The target is a phage integrase family protein from Hyphomicrobiales.

Target sequence: MRAIDGFEGQPATHAALKLMAVLFPRPGELRMAEWSEFDLAKAIWTVPEKRMKMRRPHRVPLPTQAVTTLTELQKATGNGKLVFPSVRTVRRPISENTLNAALRRLG

Starting binder sequence: QPYSEEDYEYLAKLFILALKDPKAKEEFKEIIKNMSEVDLFLILMVIEEKMKSIKLVIAYFNFVNKFFAELEAKEKNQ

Here is the predicted structure of the unmutated complex.
Amino acid sequence: MRAIDGFEGQPATHAALKLMAVLFPRPGELRMAEWSEFDLAKAIWTVPEKRMKMRRPHRVPLPTQAVTTLTELQKATGNGKLVFPSVRTVRRPISENTLNAALRRLG
Amino acid sequence: QPYSEEDYEYLAKLFILALKDPKAKEEFKEIIKNMSEVDLFLILMVIEEKMKSIKLVIAYFNFVNKFFAELEAKEKNQ
Repeated sequence: MRAIDGFEGQPATHAALKLMAVLFPRPGELRMAEWSEFDLAKAIWTVPEKRMKMRRPHRVPLPTQAVTTLTELQKATGNGKLVFPSVRTVRRPISENTLNAALRRLG
Repeated sequence: QPYSEEDYEYLAKLFILALKDPKAKEEFKEIIKNMSEVDLFLILMVIEEKMKSIKLVIAYFNFVNKFFAELEAKEKNQ
């Protein structure tokens, strides 16, 4: 399924979750993504060494749809460290249960 | 049991009303103070989905975070 067809017109949070799940092969680690890992102007996501098996930073090119979606989400959560902060405590990422429930709701 | 989709839709609408109506604001606060992080996030998803407004998403984050920060502060002072 193509991200373009599935994300057109969707709210930023919905689209960002779907795109990140496709880009991140381990959805449980998606919740820890930080804005400092993204250079949206260059369309590059640099996955931190600690989340890579080879312990080296890994650069992931971002398709245009991902940049657009993350740019919109950044308006809501970009003044903090985390891409997906807990609504209850913005210093922490959403829990695994919250992430799983959110993804399940998206289908 | 957990909230239904209709419950989340009701709560999303109540939050929108709470932005301008003090009675709705107090009602919303009473309902969410015992809610799980999961339920609080699912309300956010419904707000964004139904209202398609990033400004409302920002308002929701600020409202909920401020409320729980204030609640936590009161518990420490007791």

All structures here are computed, and every statement about binding is a prediction from a modeled interface rather than a measurement.

## Mutant 1: positions 37, 54 and 58

The first mutant changes the binder's glutamate 37 to arginine, isoleucine 54 to valine and isoleucine 58 to proline. It ranks far lower than its parent, the starting design, and cannot be placed reliably on the target. In the parent, Glu37 hydrogen-bonds to the target's Thr98 and Ser95 backbone, while both isoleucines lie against target Lys75 and Ala76. Arginine reverses a charge beside an arginine-rich target loop, and proline may disrupt the binder's fourth helix.

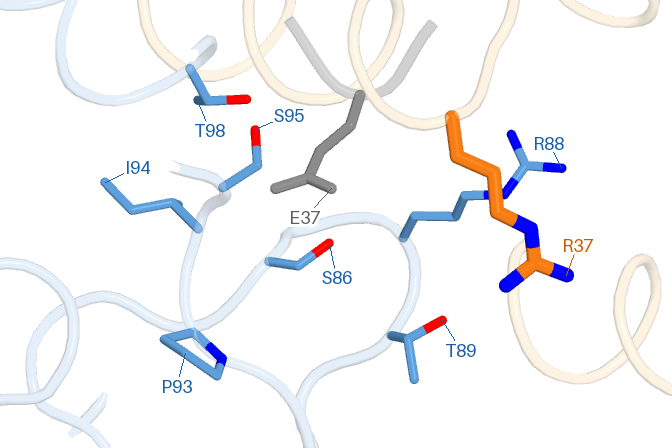
Glutamate 37 to arginine, overlaid on the parent's pose near target Ser86, Ser95 and Thr98, with the old side chain gray, the new one orange and target residues blue. In every panel, a dashed line is a polar contact in that particular model; the text counts only contacts that most of the models share.

## Mutant 2: positions 64 and 68

With valine 64 to threonine and phenylalanine 68 to glutamate, predicted affinity is essentially unchanged, and the parent stays. Thr64 replaces a nonpolar contact with target Val87 by a hydrogen bond to its backbone. Glu68 still lies against target Arg88 and adds a salt bridge. Elsewhere, binder Glu37 trades its bonds to Ser95 and Thr98 for a salt bridge with target Arg92, so gains and losses may cancel.

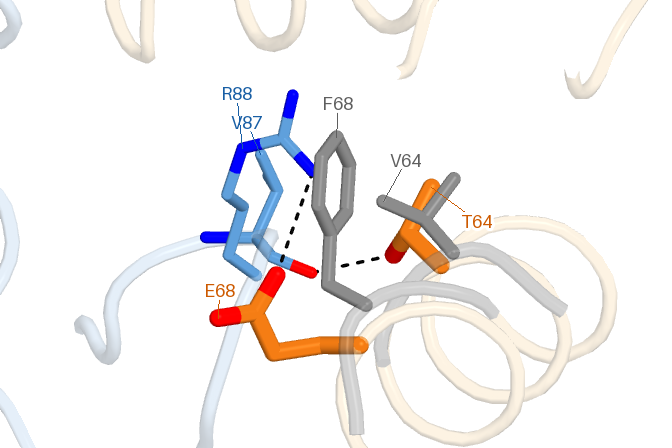
Valine 64 to threonine and phenylalanine 68 to glutamate, with target Val87 and Arg88.

## Mutant 3: positions 38, 41 and 66

Valine 38 to alanine, phenylalanine 41 to valine and lysine 66 to glutamate give a poorer predicted binder. The Phe41 ring reaches the target's Leu17, Ile94, Thr98 and Ala102, whereas valine meets only Val87 and Thr98. Ala38 loses target Asn97, though it gains a backbone hydrogen bond with Thr98. Position 66 has no lasting target contact either way, so reduced hydrophobic burial is the likeliest cost.

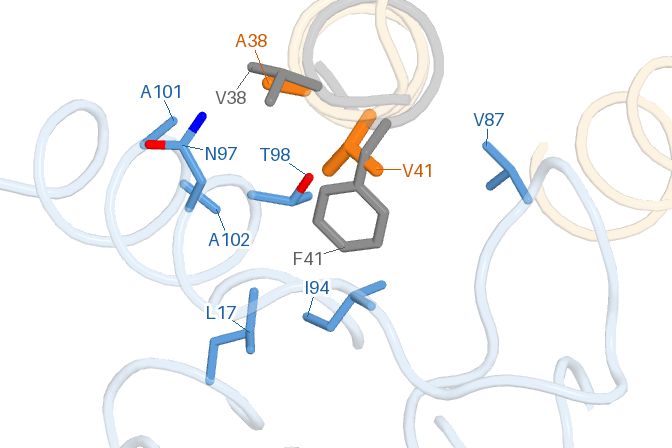
Phenylalanine 41 to valine and valine 38 to alanine, with target Leu17, Ile94, Thr98 and Ala102.

## Mutant 4: positions 40, 42 and 60

Changing leucine 40 to isoleucine, leucine 42 to methionine and tyrosine 60 to aspartate is computed to be highly unfavorable. No dependable bound structure emerges. The two leucines only graze the target, while Tyr60 rests against target Val87. A charge beside that nonpolar side chain is a plausible problem, although the leucine mutations may contribute.

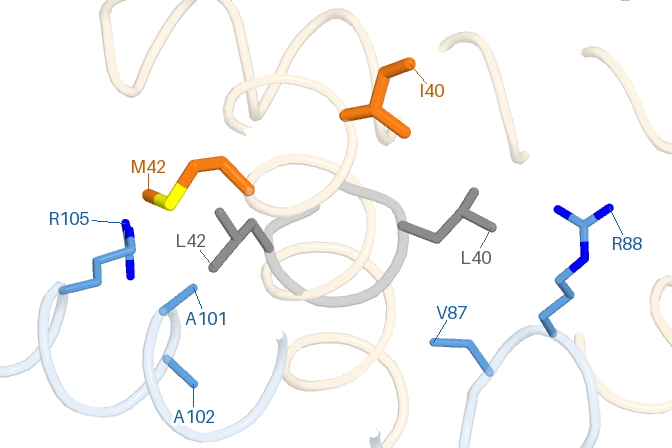
Leucine 42 to methionine and leucine 40 to isoleucine, overlaid on the parent's pose near target Val87, Arg88, Ala101 and Arg105.

## Mutant 5: positions 37 and 45

After glutamate 37 to tyrosine and methionine 45 to tryptophan, predicted affinity falls sharply and the binding mode is uncertain. The parent's flexible Met45 fits against the target's His14, Ala102 and Leu106, where a rigid double ring may not. Tyrosine also removes the carboxylate from a position that hydrogen-bonds to the target.

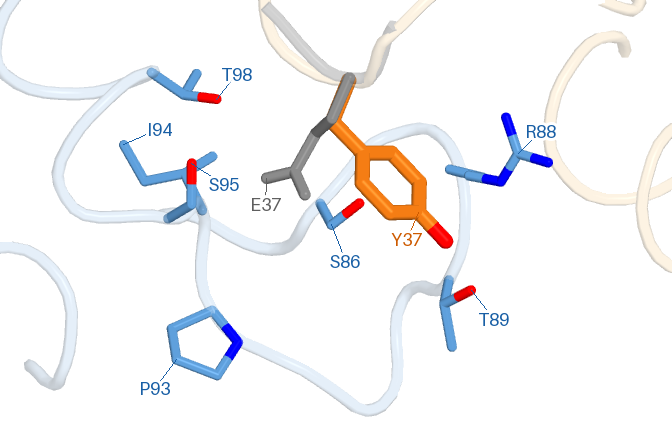
Glutamate 37 to tyrosine, overlaid on the parent's pose near target Ser86, Ser95 and Thr98.

## Mutant 6: positions 48 and 54

This mutant carries glutamate 48 to threonine and isoleucine 54 to asparagine, and it ranks much lower. Glu48 hydrogen-bonds to the backbone of target Ala12 and Thr13 and to the Thr13 side chain. This is the start of a target helix, where exposed backbone NH groups welcome a carboxylate. The shorter Thr48 touches target Pro11 and His14 but makes none of those bonds. Asn54 gives up Lys75 and Ala76 and merely brushes target Glu72, so both sites lose contacts.

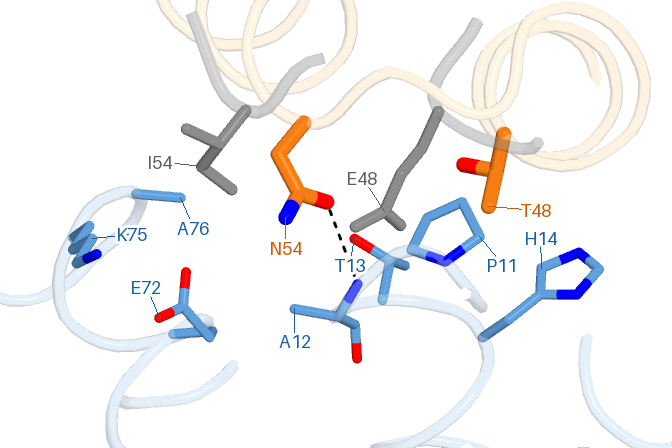
Glutamate 48 to threonine and isoleucine 54 to asparagine, with target Ala12, Thr13, Lys75 and Ala76.

## Mutant 7: positions 38 and 49

Valine 38 to leucine with glutamate 49 to arginine yields a far poorer predicted binder, with no trustworthy placement. Glu49 forms a salt bridge with target Arg105, so arginine here would bring like charges together. Leucine may also crowd target Asn97 and Thr98, which Val38 already touches.

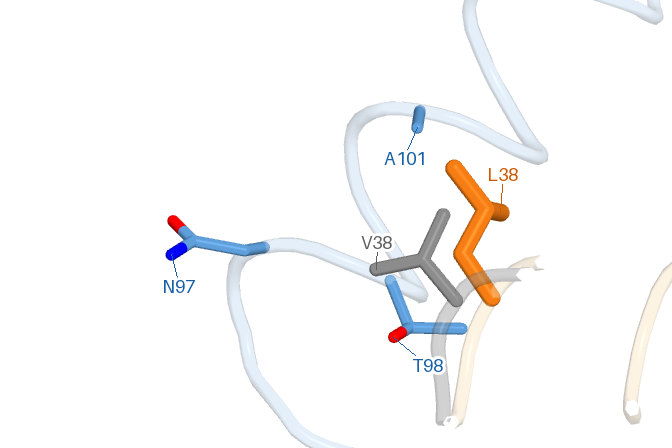
Valine 38 to leucine, with target Asn97, Thr98 and Ala101.

## Mutant 8: positions 42 and 49

Predicted affinity falls steeply with leucine 42 to tryptophan and glutamate 49 to histidine. The complex is too uncertain to show new contacts. Histidine, usually neutral, cannot be expected to keep the salt bridge to target Arg105. Leu42 only skims the target's Ala101, Ala102 and Arg105, but that need not mean there is room for tryptophan.

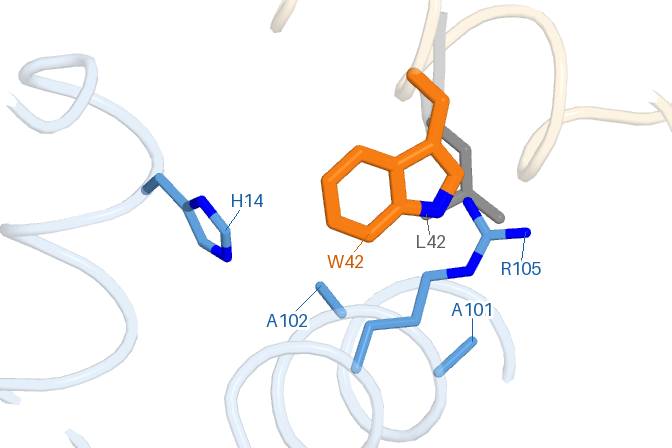
Leucine 42 to tryptophan, with target Ala101, Ala102 and Arg105.

## Mutant 9: positions 6 and 38

Glutamate 6 to lysine and valine 38 to threonine produce a mutant that ranks higher and becomes the parent. Threonine is about the size of valine, so it keeps the contact with target Thr98 while bringing a hydroxyl that can hydrogen-bond to it. Neighboring Glu37 gains contact with target Ile94 and a hydrogen bond to Ser95. Position 6 has no persistent target contact before or after, which points toward Thr38 without excluding an indirect effect of the lysine.

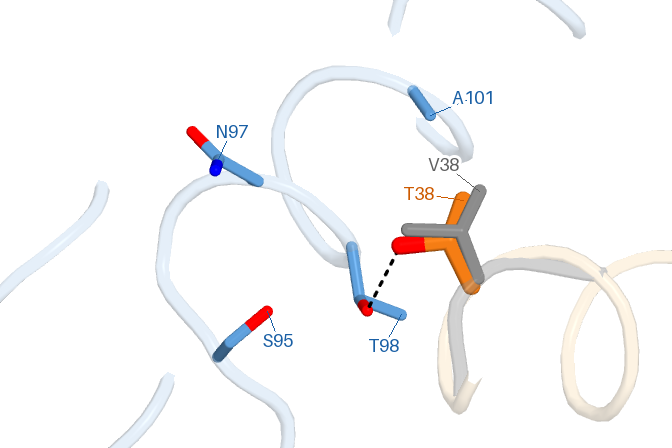
Valine 38 to threonine, with target Ser95, Asn97, Thr98 and Ala101.

## Mutant 10: positions 44, 61 and 64

With leucine 44 to methionine, phenylalanine 61 to glutamine and valine 64 to threonine, predicted affinity rises. This mutant is the new parent, retaining Lys6 and Thr38. Thr64 hydrogen-bonds to the target's Val87 backbone, and binder Asn65 gains a bond to the Thr89 backbone.

Met44, like the leucine, touches the target only lightly. Gln61 keeps just faint contacts where the ring lay against target Thr77, Pro85 and Val87, and binder Glu37 loses its bonds to Thr98 and the Ser95 backbone. Better pairing with the target loop may outweigh these losses. Still, Thr64 brought no net gain in mutant 2, so it cannot take the credit alone.

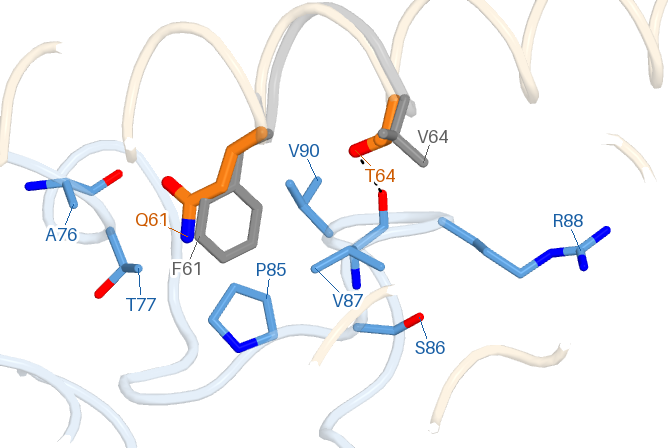
Phenylalanine 61 to glutamine and valine 64 to threonine, with target Thr77, Pro85 and Val87.

## Mutant 11: positions 37 and 42

Glutamate 37 to lysine plus leucine 42 to lysine is computed to be strongly unfavorable, leaving the binder's position unresolved. In this parent, Glu37 hydrogen-bonds to target Ser86 and forms a salt bridge with Arg92, while Leu42 rests on target Ala101. Both lysines would add positive charge near target arginines.

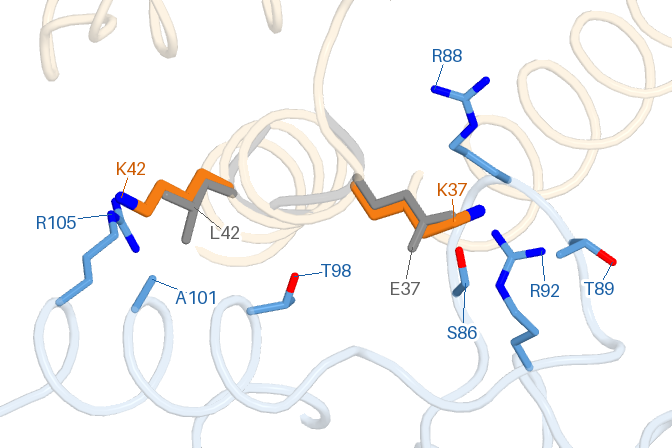
Glutamate 37 to lysine and leucine 42 to lysine, overlaid on the parent's pose near target Ser86, Arg92, Ala101 and Arg105.

## Mutant 12: positions 38, 42 and 48

Combining threonine 38 to arginine, leucine 42 to isoleucine and glutamate 48 to methionine gives a mutant that ranks far lower and lacks a reliable bound model. Arginine is probably too long for the close fit with target Thr98. Methionine approximates glutamate's length but cannot reproduce its hydrogen bonds to target Ala12 and Thr13.

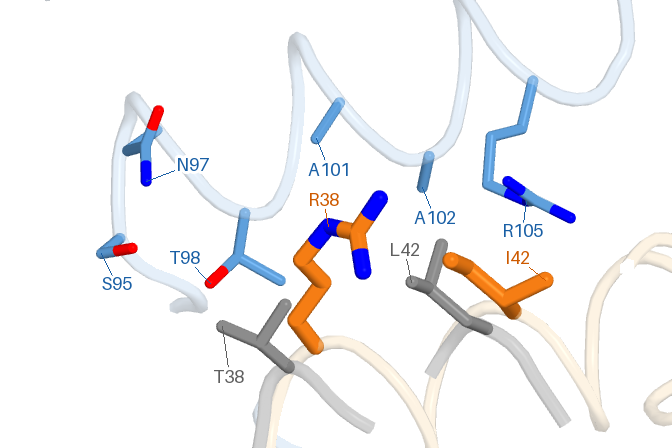
Threonine 38 to arginine and leucine 42 to isoleucine, with target Thr98, Ala101 and Arg105.

## Mutant 13: positions 41 and 58

Phenylalanine 41 to isoleucine and isoleucine 58 to valine make a much poorer predicted binder, whose docking is uncertain. Phe41 spans the target's Thr13, Leu17, Ile94, Thr98 and Ala102, and Ile58 touches target Ala76. Both replacements are hydrophobic but smaller, suggesting that reach and shape matter as well.

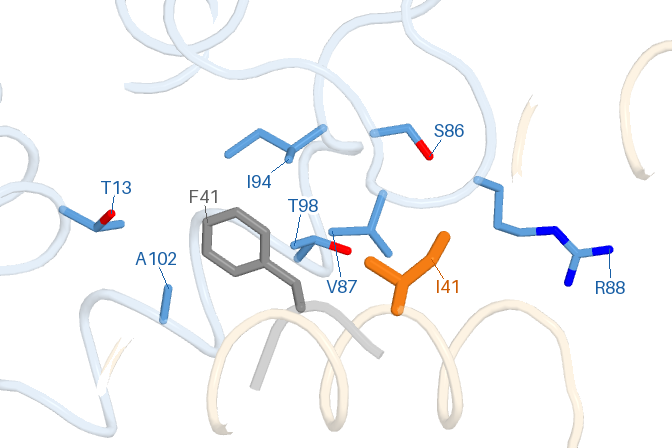
Phenylalanine 41 to isoleucine, overlaid on the parent's pose near target Thr13, Ile94, Thr98 and Ala102.

## Mutant 14: positions 37, 40 and 46

For glutamate 37 to tyrosine, leucine 40 to aspartate and valine 46 to glycine, predicted affinity falls a long way. No convincing complex results. Tyrosine forfeits the salt bridge to target Arg92, and aspartate removes the leucine lying against target Val87 and Arg88. Val46 hardly reaches the target, but glycine could loosen the binder's third helix, which carries much of the interface.

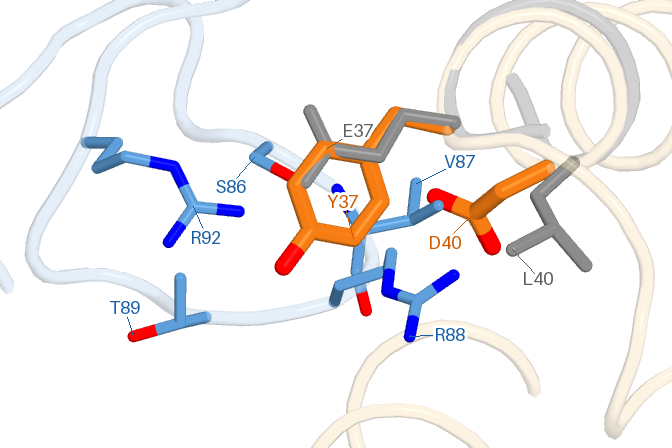
Glutamate 37 to tyrosine and leucine 40 to aspartate, overlaid on the parent's pose near target Val87, Arg88 and Arg92.

## Mutant 15: positions 5, 41 and 72

The mutations glutamate 5 to aspartate, phenylalanine 41 to tyrosine and glutamate 72 to valine are together computed to be very unfavorable, and the pose is in doubt. Binder Glu5 and Glu72 form salt bridges with target Arg105 and Arg91, respectively. Aspartate shortens one partner and valine removes the other. Tyrosine may also force a hydroxyl into a largely nonpolar site.

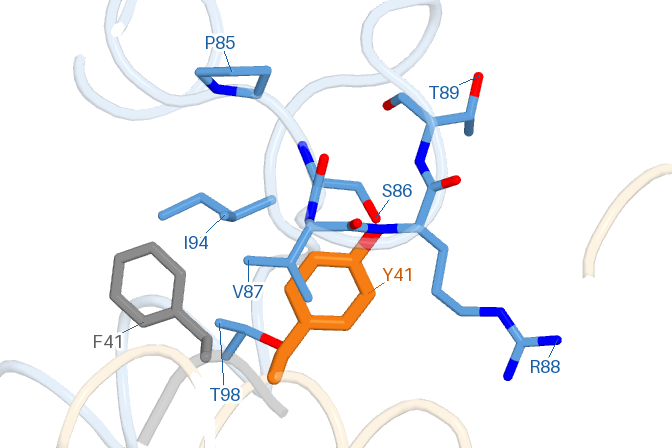
Phenylalanine 41 to tyrosine, overlaid on the parent's pose near target Val87, Ile94 and Thr98.

## Mutant 16: positions 5, 42 and 48

With glutamate 5 to alanine, leucine 42 to arginine and glutamate 48 to aspartate, the design ranks much lower and cannot be positioned with confidence. Alanine removes a salt bridge to target Arg105, while Arg42 would put positive charge nearby. Asp48 retains the charge but may be too short to reach target Ala12 and Thr13.

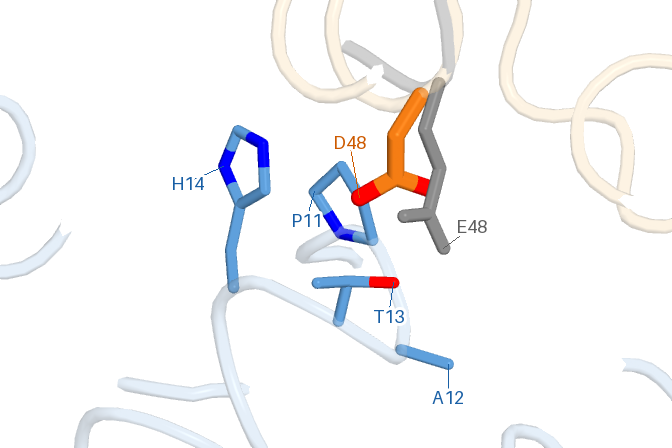
Glutamate 48 to aspartate, overlaid on the parent's pose near target Pro11, Ala12, Thr13 and His14.

## Mutant 17: positions 38, 48 and 54

A far poorer predicted binder results from threonine 38 to histidine, glutamate 48 to tryptophan and isoleucine 54 to tryptophan. Its arrangement on the target is unclear. The parent's residues already sit against the target, Thr38 at Thr98, Glu48 at Pro11 to Thr13, and Ile54 at Glu72, Lys75 and Ala76. Bulky rings could crowd any of these sites.

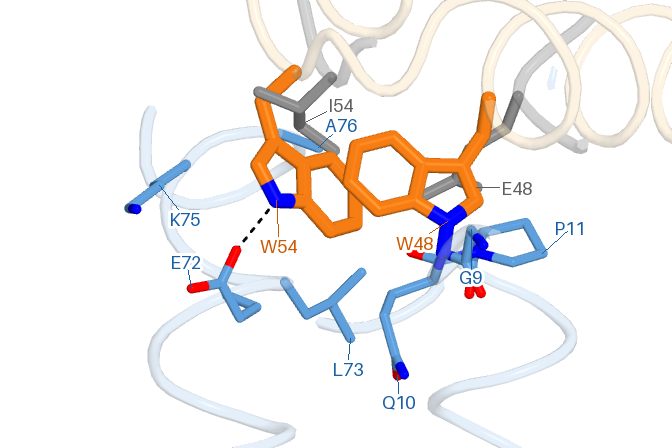
Isoleucine 54 to tryptophan and glutamate 48 to tryptophan, with target Pro11, Glu72, Lys75 and Ala76.

## Mutant 18: positions 45 and 48

Methionine 45 to isoleucine and glutamate 48 to alanine make predicted affinity fall markedly, with no well-defined complex. The shorter, branched isoleucine may not follow methionine's path to target Ala102 and Leu106. Alanine has no side-chain group to hydrogen-bond with target Ala12 and Thr13.

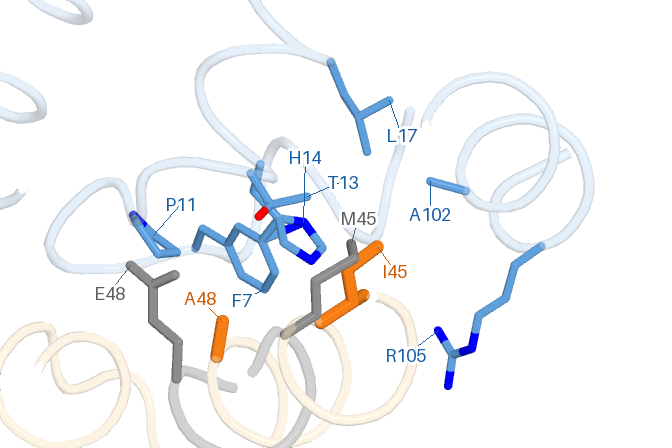
Methionine 45 to isoleucine and glutamate 48 to alanine, with target Pro11, Thr13, His14 and Ala102.

## What the target favors

The best design is mutant 10, which ranks far higher than the start and has a confidently modeled interface. It carries Lys6, Thr38, Met44, Gln61 and Thr64.

Final binder sequence: QPYSEKDYEYLAKLFILALKDPKAKEEFKEIIKNMSETDLFLIMMVIEEKMKSIKLVIAYQNFTNKFFAELEAKEKNQ

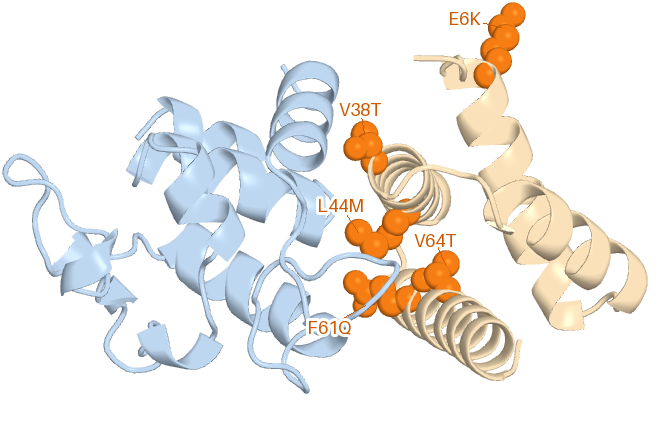
The whole final complex, with the target pale blue, the binder pale orange and side chains that differ from the start as orange spheres.

Every mutant combines several mutations, so preferences at single positions are inferences. The predictions favor a hydrophobic center on the binder's third helix, with Phe41 reaching target Leu17, Ile94 and Ala102, and Met45 against Ala102 and Leu106. Leucines at binder positions 40 and 42 flank it, while Ile54 and Ile58 cover target Ala76.

Around this center, the predictions favor glutamates. Binder Glu48 bonds to the helix start at target Ala12 and Thr13, and every mutant replacing it ranks far lower. Glu5 and Glu49 pair with target Arg105, Glu37 with Arg92, and binder Glu72 with Arg91. Small polar side chains suit the close contacts: Thr38 at target Thr98, and Thr64 and Asn65 along the target's loop backbone from Val87 to Val90.

The predictions argue against positive charge facing the target's arginines, bulky rings at already occupied sites, smaller side chains at binder positions 41 and 48, and proline or glycine within the binder's contacting helices.